Engineer: The target is the DUF3874 domain-containing protein from Bacteroides: MQKHNKAYYRQSLLEDVFHCCFRHPLETEKGIWLTTAEIFQVMRKFNSAALKEVSARQLGLKLSAMGYMAKHTSFGNRYYVFNLLAEKKEVSL
The starting antibody Fv, numbered sequentially along each chain, is: VH: EVQLVESGGGLVQPGGSLRLSCAASGYTFGRYYLHWVRQAPGKGLEWIGGINVYEGYAIFSPKFKGRFTISADTSKNTAYLQMNSLRAEDTAVYYCARFIVWRGTDYWGQGTLVTVSS VL: DIQMTQSPSSLSASVGDRVTITCRASSSDVSGFLHWYQQKPGKAPKLLIYSTDDLESGVPSRFSGSRSGTDFTLTISSLQPEDFATYYCQQSHFPATFGQGTKVEIK

Predicted starting complex, target first:
């Protein structure tokens, strides 16, 4: 219990913040293709304090592990996500 | 119409466990987060945690992490709050609520009372 | 974690009064995802205002929200008898947190 809380704190925060902001699109929804940098930027606007010691590269490693579809573009890999914040103007991309 | 109905509350001994249910209807269950919020008698609202239902991913207030777990069964449109190692201070009305980050908790259940007493 | 300090904890007011309730965030990193709820005794809370200043459908226009820096404010421009209740703010960042509440009572 004590060791569990300390050892996984940073990983838990990264995944926690991601799942607050994104999910896989439902079959009835159109998702959006975003780079890891774009996804990370949405997450930092949502909660910069939780991501203070986390990089977009660390996020990219997690996205593949979480089963997100990736495609290569001239701006790097893009991932197919649903942005849970997209209906509010000030946080839409 | 959106409805959320909590059940499973009651009297439980200190150290005991209890599972609450939240039956959802009137909306696409997997589209939204579902939150659990409690209110001790005469006290304010306290966020326990929530679940990204489609992903099956639960997030908790640090206060409850490790003692409480949240799950969902999409085939039954039902979310669950599993409470373990209960204490007297966990006595409260427990609400489930539909949640969207930019809108908040727009629909609430009626609440279910949990009393932790010997 | 972002803490929300709500003030005052209670107030007494008369019908027709202008009432102001404040939630202060502990960090300037707070977003505008702050919501206001009304709760009457024995009832579940009801959403009033979402994202700082957007009025929920069916909520009277005498309710409004605003923000200045880390201070978020709920205003009732002319208090009505049905507005005597407890009011809560909620920051929906992770972790989501509620203010401790403000009870509005009849003078």
């Amino acid at each position: 219990m004590q060791k569990h809380n300390k050892a996984y704190y940073r990983q838990s925060l990264l995944e926690d913040v991601f799942h607050c902001c994104f999910r896989h699109p439902l079959e009835t929804e159109k998702g959006i293709w975003l780079t890891t940098a774009e996804i990370f930027q949405v997450m930092r606007k949502f909660n910069s304090a939780a991501l203070k010691e986390v990089s977009a590269r660390q996020l990219g490693l997690k996205l593949s592990a979480m089963g997100y579809m990736a495609k290569h573009t001239s701006f790097g890999n893009r991932y197919y996500v649903f942005n849970l914040l997209a209906e509010k103007k000030e946080v839409s991309l | 119409e959106v409805q959320l109905v909590e059940s499973g509350g009651g009297l439980v001994q200190p150290g005991g466990s209890l599972r609450l249910s939240c039956a959802a209807s009137g909306y696409t269950f997997g589209r939204y987060y579902l939150h659990w919020v409690r209110q001790a008698p005469g006290k304010g609202l306290e966020w326990i945690g929530g679940i990204n239902v489609y992903e099956g991913y639960a997030i908790f207030s640090p206060k409850f992490k490790g003692r409480f777990t949240i799950s969902a069964d999409t085939s039954k449109n039902t979310a669950y709050l599993q409470m373990n190692s209960l204490r007297a201070e966990d006595t409260a009305v427990y609400y489930c609520a539909r949640f969207i980050v930019w809108r908040g908790t727009d629909y609430w259940g009626q609440g279910t009372l949990v009393t932790v007493s010997s | 974690d972002i803490q929300m300090t709500q003030s005052p904890s209670s107030l007494s007011a008369s019908v027709g009064d202008r009432v102001t309730i404040t939630c202060r965030a502990s960090s300037s990193d707070v977003s505008g995802f702050l919501h206001w709820y009304q709760q009457k005794p024995g009832k579940a809370p009801k959403l009033l205002i979402y994202s700082t200043d957007d009025l929920e459908s069916g909520v009277p226009s005498r309710f409004s929200g605003s923000r200045s820096g880390t201070d978020f404010t709920l205003t009732i421009s002319s208090l009505q008898p049905e507005d005597f209740a407890t009011y809560y703010c909620q920051q929906s960042h992770f972790p989501a947190t509620f203010g401790q509440g403000t009870k509005v009572e009849i003078k």

Analyst: Every structure and binding outcome here is computed rather than measured.

Engineer: Is the heavy-chain change H:G30R likely to strengthen binding?

Analyst: Yes, that is the prediction, and this mutant becomes the incumbent. In CDR-H1, H:Gly30 only grazes the target's Arg23. Arginine is long enough to lie against target Leu26 and form a salt bridge with Glu27, plausibly outweighing the bridge H:Arg31 loses to Glu87. Unprefixed residues are always the target's.

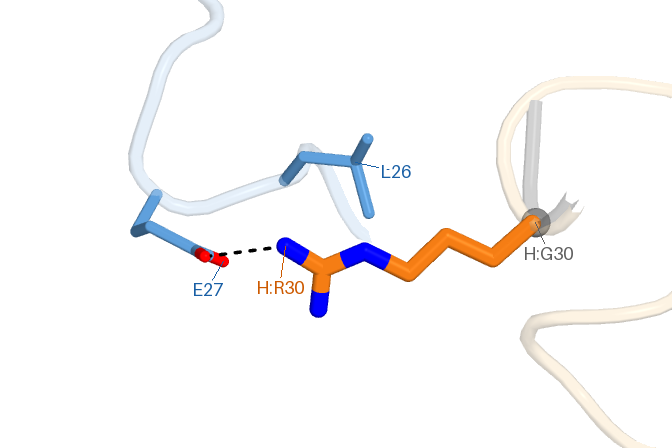
H:G30R, with the old residue gray, the new one orange and target Leu26 and Glu27 blue. Each close-up shows one of several predicted models, with close polar atoms joined by dashes; a bond that most other predictions lack is treated as absent in the text.

Engineer: Does H:E55D/H:Y57I/H:V101L improve binding?

Analyst: No, predicted binding is far worse. In CDR-H2, H:Glu55 hydrogen-bonds to His24 and H:Tyr57 to Asp16, while H:Val101 in CDR-H3 touches Phe46 and Leu85. The mutant cannot be placed reliably, so its contacts are unknown.

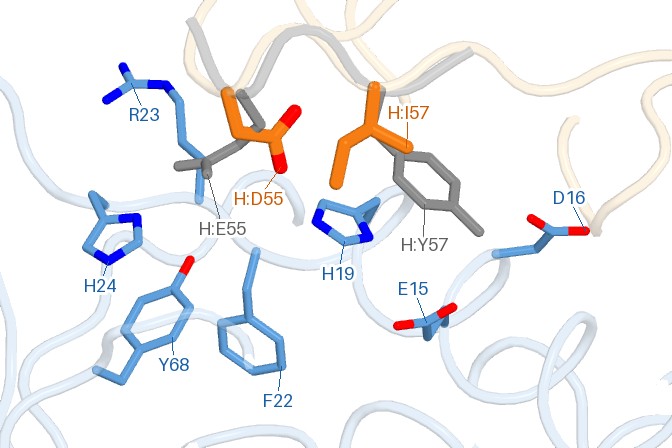
H:E55D/H:Y57I overlaid on the incumbent's pose, near Asp16, His19 and His24.

Engineer: With H:Y57L/L:D29Y/L:Y50A, which also alters the light chain, would the complex be more or less stable?

Analyst: Much less stable, as modelled. The H:Tyr57 ring and hydroxyl go, as does L:Asp29, the CDR-L1 hydrogen-bond partner of Ser48. Framework L:Tyr50 has no consistent contact to lose. Without a dependable pose, the effects cannot be separated.

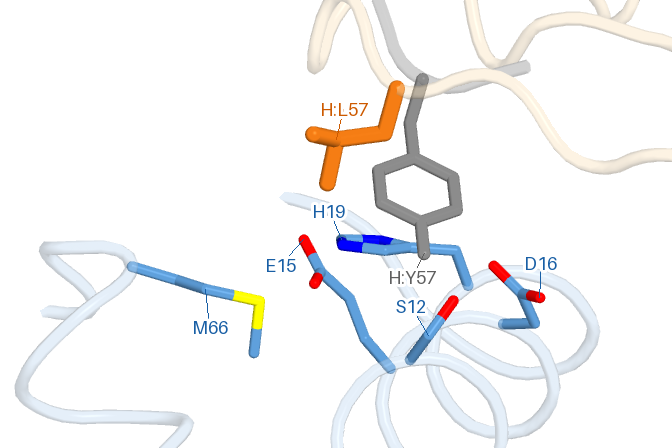
H:Y57L near Glu15, Asp16 and His19.

Engineer: If we swap in H:R31L/H:Y57P/L:Y50K, does the binder hold on any differently?

Analyst: Yes, it is expected to lose much of its hold. Leucine cannot keep the salt bridge from H:Arg31 to Glu29, and proline lacks the hydroxyl of H:Tyr57 and may distort CDR-H2. This is inference, since no trustworthy arrangement emerges.

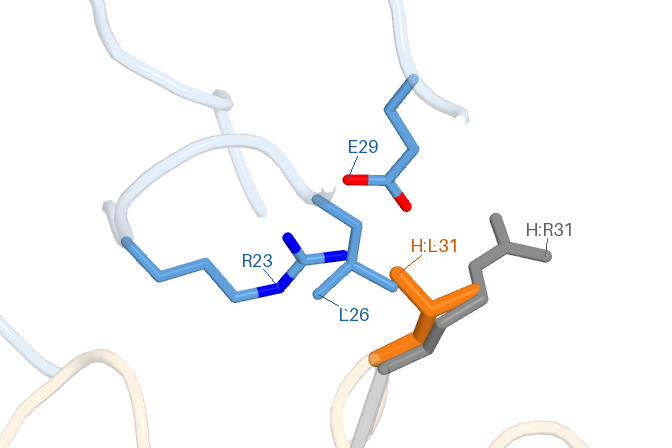
H:R31L overlaid on the incumbent's pose, near Arg23, Leu26 and Glu29.

Engineer: What happens to affinity with H:Y33E/H:Y54Q/L:D29N?

Analyst: Predicted affinity falls. H:Tyr33 in CDR-H1 rests against His19, Cys20 and Leu84 and bonds to the His19 backbone, whereas glutamate hardly reaches this patch. H:Gln54 keeps Arg23 and Leu26 but loses His24, and L:Asn29 still bonds to Ser48. Trading a packed ring for a charge is a plausible cause.

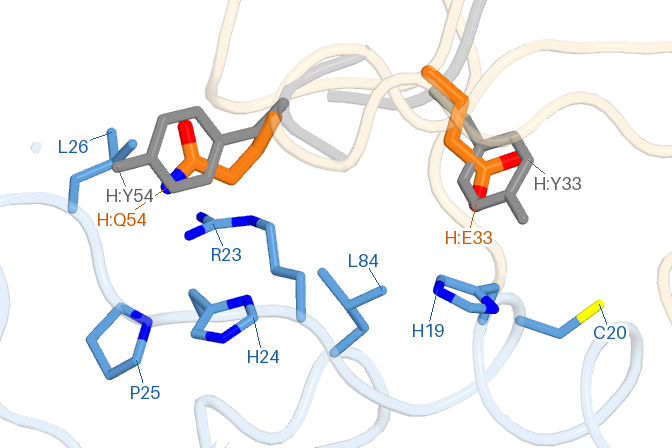
H:Y33E/H:Y54Q near His19, Cys20, Arg23 and Leu26.

Engineer: Is H:W102I likely to strengthen binding?

Analyst: No, it is predicted to be neutral, so the incumbent stays. H:Trp102 in CDR-H3 touches Leu85 and Glu87 and bonds to the Ala86 backbone. Isoleucine loses that bond but contacts Leu85, Lys88 and Lys89, and new salt bridges elsewhere may compensate.

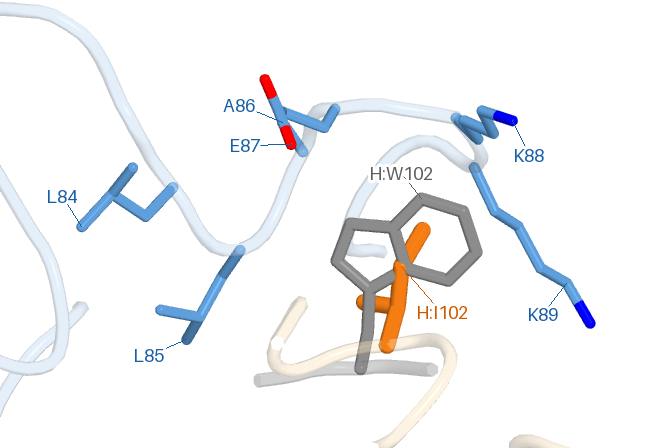
H:W102I beside the target stretch from Leu84 to Lys89.

Engineer: Does H:T28S/H:Y33Q/L:F94K improve binding?

Analyst: No, computed binding worsens. L:Phe94 in CDR-L3 sits against Asp16, Cys20 and Phe46, with a backbone hydrogen bond to Asn47; lysine merely brushes Asn47. H:Gln33 also loses its packing, and H:Asn52 its backbone partners, while H:Ser28 stays peripheral. Losing either ring could explain the decline.

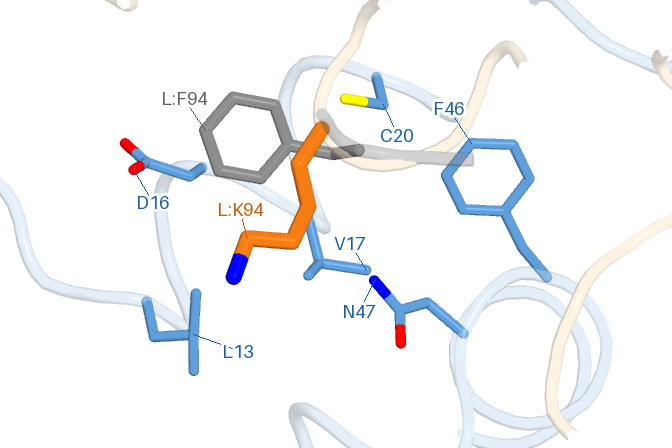
L:F94K near Asp16, Cys20, Phe46 and Asn47.

Engineer: Would H:V101P make the complex more or less stable?

Analyst: Less stable, by prediction. Proline keeps valine's contact with Leu85 but loses Phe46. That hydrophobic contact may matter in this background.

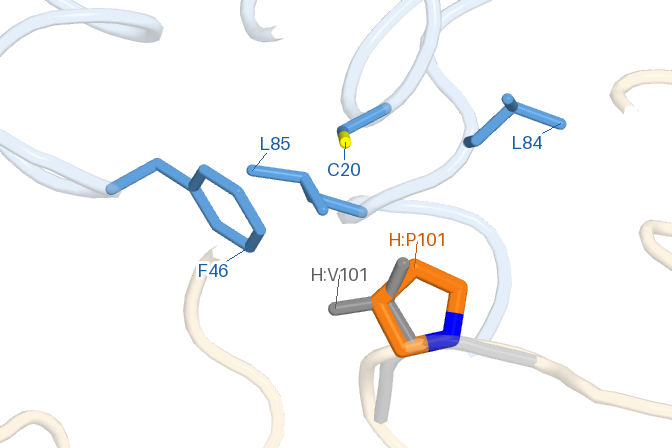
H:V101P near Phe46 and Leu85.

Engineer: Does the binder hold on differently with H:N52Y/L:F33L/L:S92G?

Analyst: Yes, its modelled hold is far weaker. H:Asn52 in CDR-H2 bonds to the backbone at His19 and Phe22. The bulkier tyrosine engages Arg23 instead, and H:Tyr33 loses Cys20 and Leu84, suggesting a disturbed fit. However, L:F33L also trades Leu85 for Phe46, and L:S92G alters a marginal contact, so no single change is isolated.

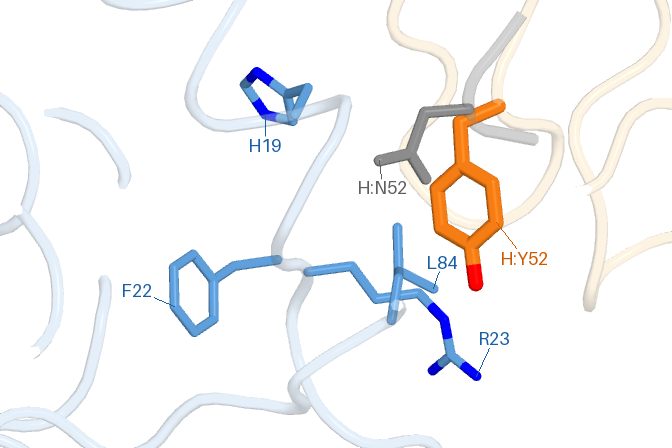
H:N52Y near His19, Phe22 and Arg23.

Engineer: What happens to affinity when L:F33Y is introduced?

Analyst: Expected affinity holds steady, and the incumbent remains. Either ring in CDR-L1 lies against Leu85, and the added hydroxyl finds no target partner.

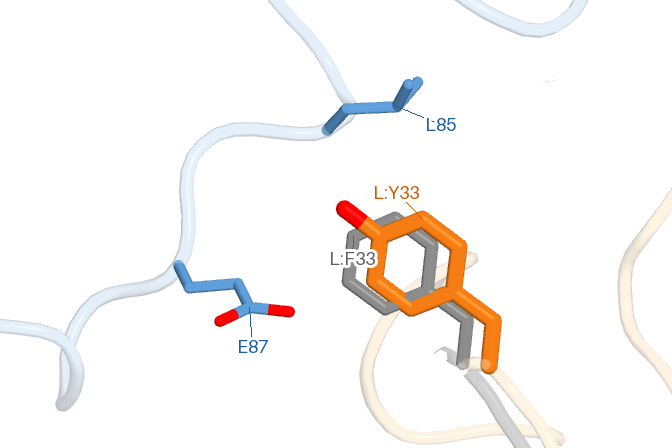
L:F33Y near Leu85 and Glu87.

Engineer: Is H:T28L/L:H93S/L:F94K likely to strengthen binding?

Analyst: No, it is predicted to weaken it greatly. H:Thr28 only skims Leu26, but L:His93 bonds to the Phe46 backbone and touches Asn47. Replacing it along with L:Phe94 probably undermines CDR-L3, though the mutant's placement is too uncertain to show this.

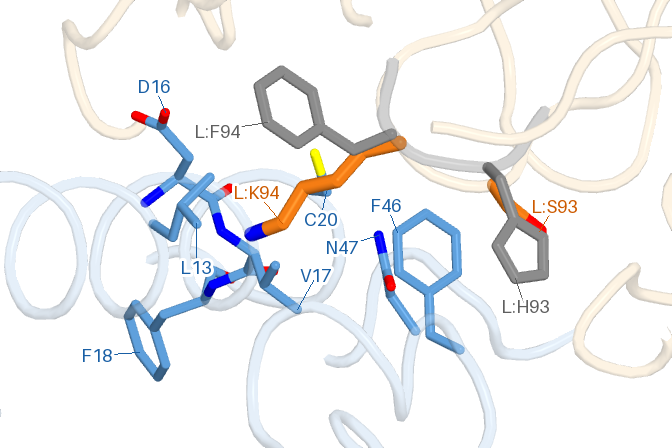
L:H93S/L:F94K overlaid on the incumbent's pose, near Cys20, Phe46 and Asn47.

Engineer: Does H:E55D/H:W102I/L:D29G improve binding?

Analyst: No, modelled binding is worse. H:Glu55 bonds to both the side chain and backbone of His24, while the shorter aspartate bonds to His19 instead. Glycine gives up Ser48, and H:Ile102 keeps its packing but loses the Ala86 bond. Because H:W102I alone is neutral, the other changes look likelier causes.

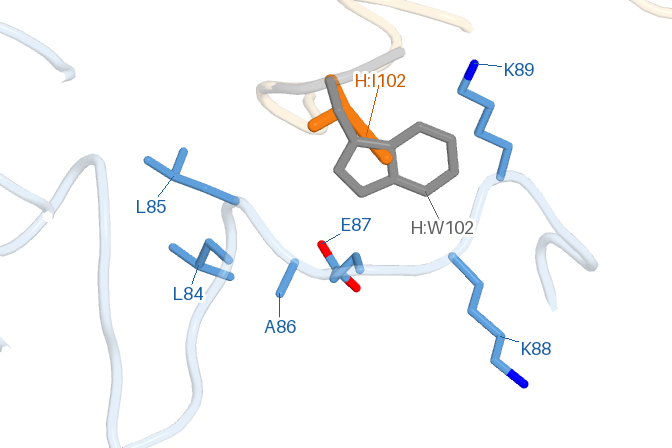
H:W102I near Leu85, Ala86 and Glu87.

Engineer: With H:Y57V/H:W102L/L:D29Q, would the complex be more or less stable?

Analyst: It is predicted to be less stable. H:Tyr57 spans Glu15, Asp16 and His19 along a helix, whereas valine reaches only His19 and loses the Asp16 bonds. H:Leu102 scarcely meets the target. L:Gln29 keeps Ser48 and adds a bond to the Lys45 backbone, apparently too little to compensate.

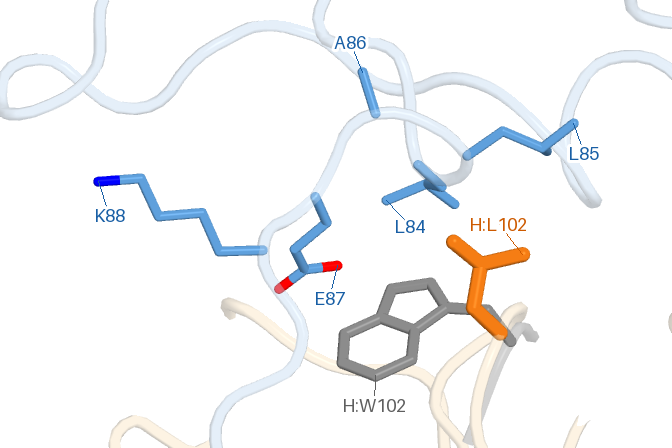
H:W102L near Leu85, Ala86 and Glu87.

Engineer: If we swap in H:Y57N alone, does the hold differ?

Analyst: Yes, the computed hold weakens sharply, and no reliable pose remains. This isolates H:Tyr57. Asparagine can form hydrogen bonds, but presumably lacks the reach and broad surface to cover the helix while bonding to Asp16.

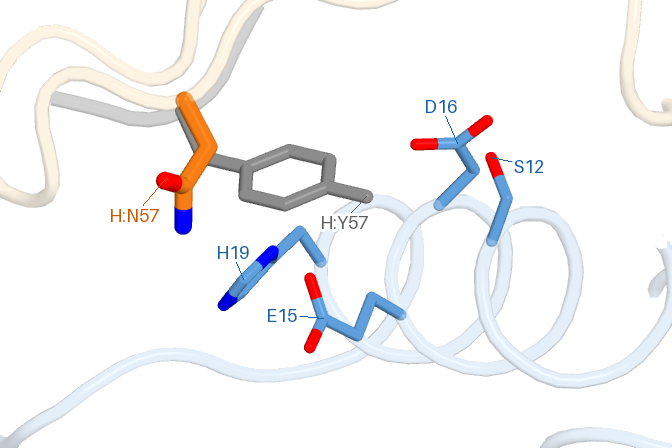
H:Y57N near Glu15, Asp16 and His19.

Engineer: What happens to affinity with H:Y33F/H:Y54Q/H:V101P?

Analyst: Predicted affinity rises, making this the incumbent. H:Phe33 loses the His19 backbone bond but, unlike glutamate or glutamine, stays packed against His19, Cys20 and Leu84. That suggests the ring matters more than the hydroxyl. H:Gln54 loses His24 and H:Pro101 loses Phe46, so the contacts do not explain the gain. H:V101P alone is unfavorable, so its effect is either outweighed or dependent on context.

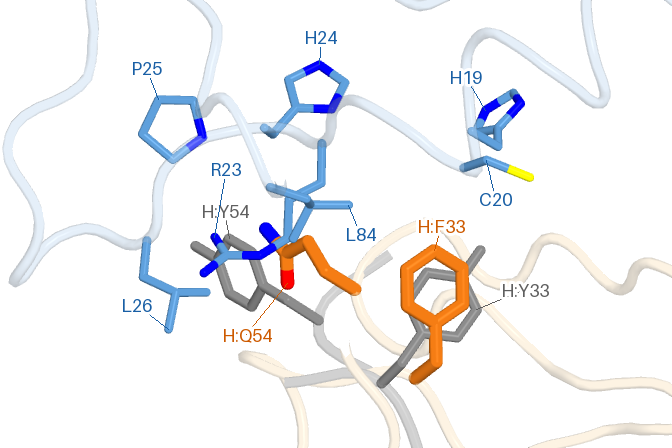
H:Y33F/H:Y54Q near His19, Cys20, Arg23 and Leu84.

Engineer: Is H:F33W/L:S31L/L:S51L likely to strengthen binding over that incumbent?

Analyst: No, it is expected to be neutral and is not kept. H:Trp33 restores the His19 backbone bond but loses Leu84. Where the serines make no lasting contact, L:Leu31 reaches Lys45 and L:Leu51 reaches Lys88, but L:Asp29 loses its Ser48 bond. Gains and losses may cancel.

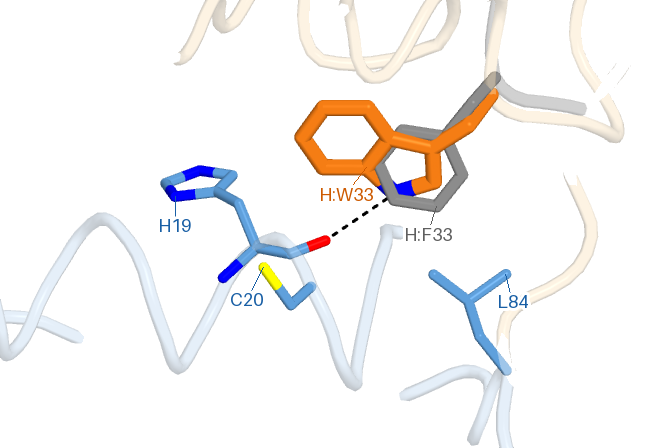
H:F33W near His19, Cys20 and Leu84.

Engineer: Which design is best overall?

Analyst: The one carrying H:G30R/H:Y33F/H:Y54Q/H:V101P, with a confidently modelled interface and far better predicted binding than the start: VH: EVQLVESGGGLVQPGGSLRLSCAASGYTFRRYFLHWVRQAPGKGLEWIGGINVQEGYAIFSPKFKGRFTISADTSKNTAYLQMNSLRAEDTAVYYCARFIPWRGTDYWGQGTLVTVSS VL: DIQMTQSPSSLSASVGDRVTITCRASSSDVSGFLHWYQQKPGKAPKLLIYSTDDLESGVPSRFSGSRSGTDFTLTISSLQPEDFATYYCQQSHFPATFGQGTKVEIK

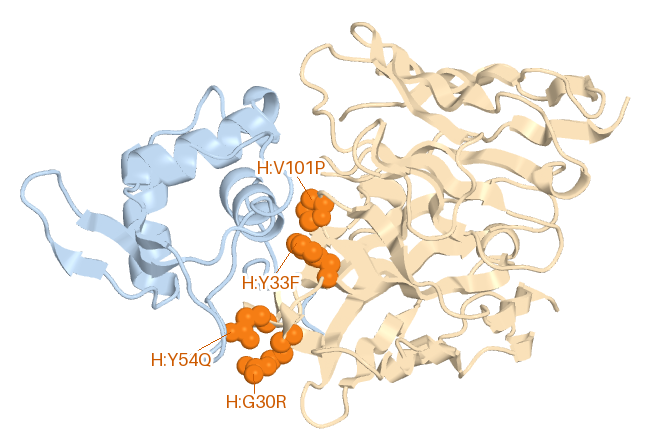
The whole final complex, with the target pale blue, the binder pale orange and side chains that differ from the start as orange spheres.

Engineer: What does this target want from a binder?

Analyst: The predictions favor aromatic rings along the helix bearing Asp16, His19 and Cys20. The evidence is clearest for H:Tyr57, with combined changes supporting H:Phe33 and L:Phe94. They also favor polar side chains of suitable length: compact H:Asn52 for the target backbone, H:Glu55 for His24, and probably L:His93 for the Phe46 backbone. Long, positive H:Arg30 and H:Arg31 suit the acidic loop around Leu26, although only H:Arg31 keeps a salt bridge in the final model.

H:Trp102 tolerates isoleucine and L:Phe33 tolerates tyrosine, both preserving contact with Leu85. H:Gln54 and H:Pro101 are supported only together with H:Phe33. The predictions argue against replacing H:Tyr57, putting flexible polar or charged side chains in place of the other helix-facing rings and, less certainly, enlarging H:Asn52 or shortening H:Glu55.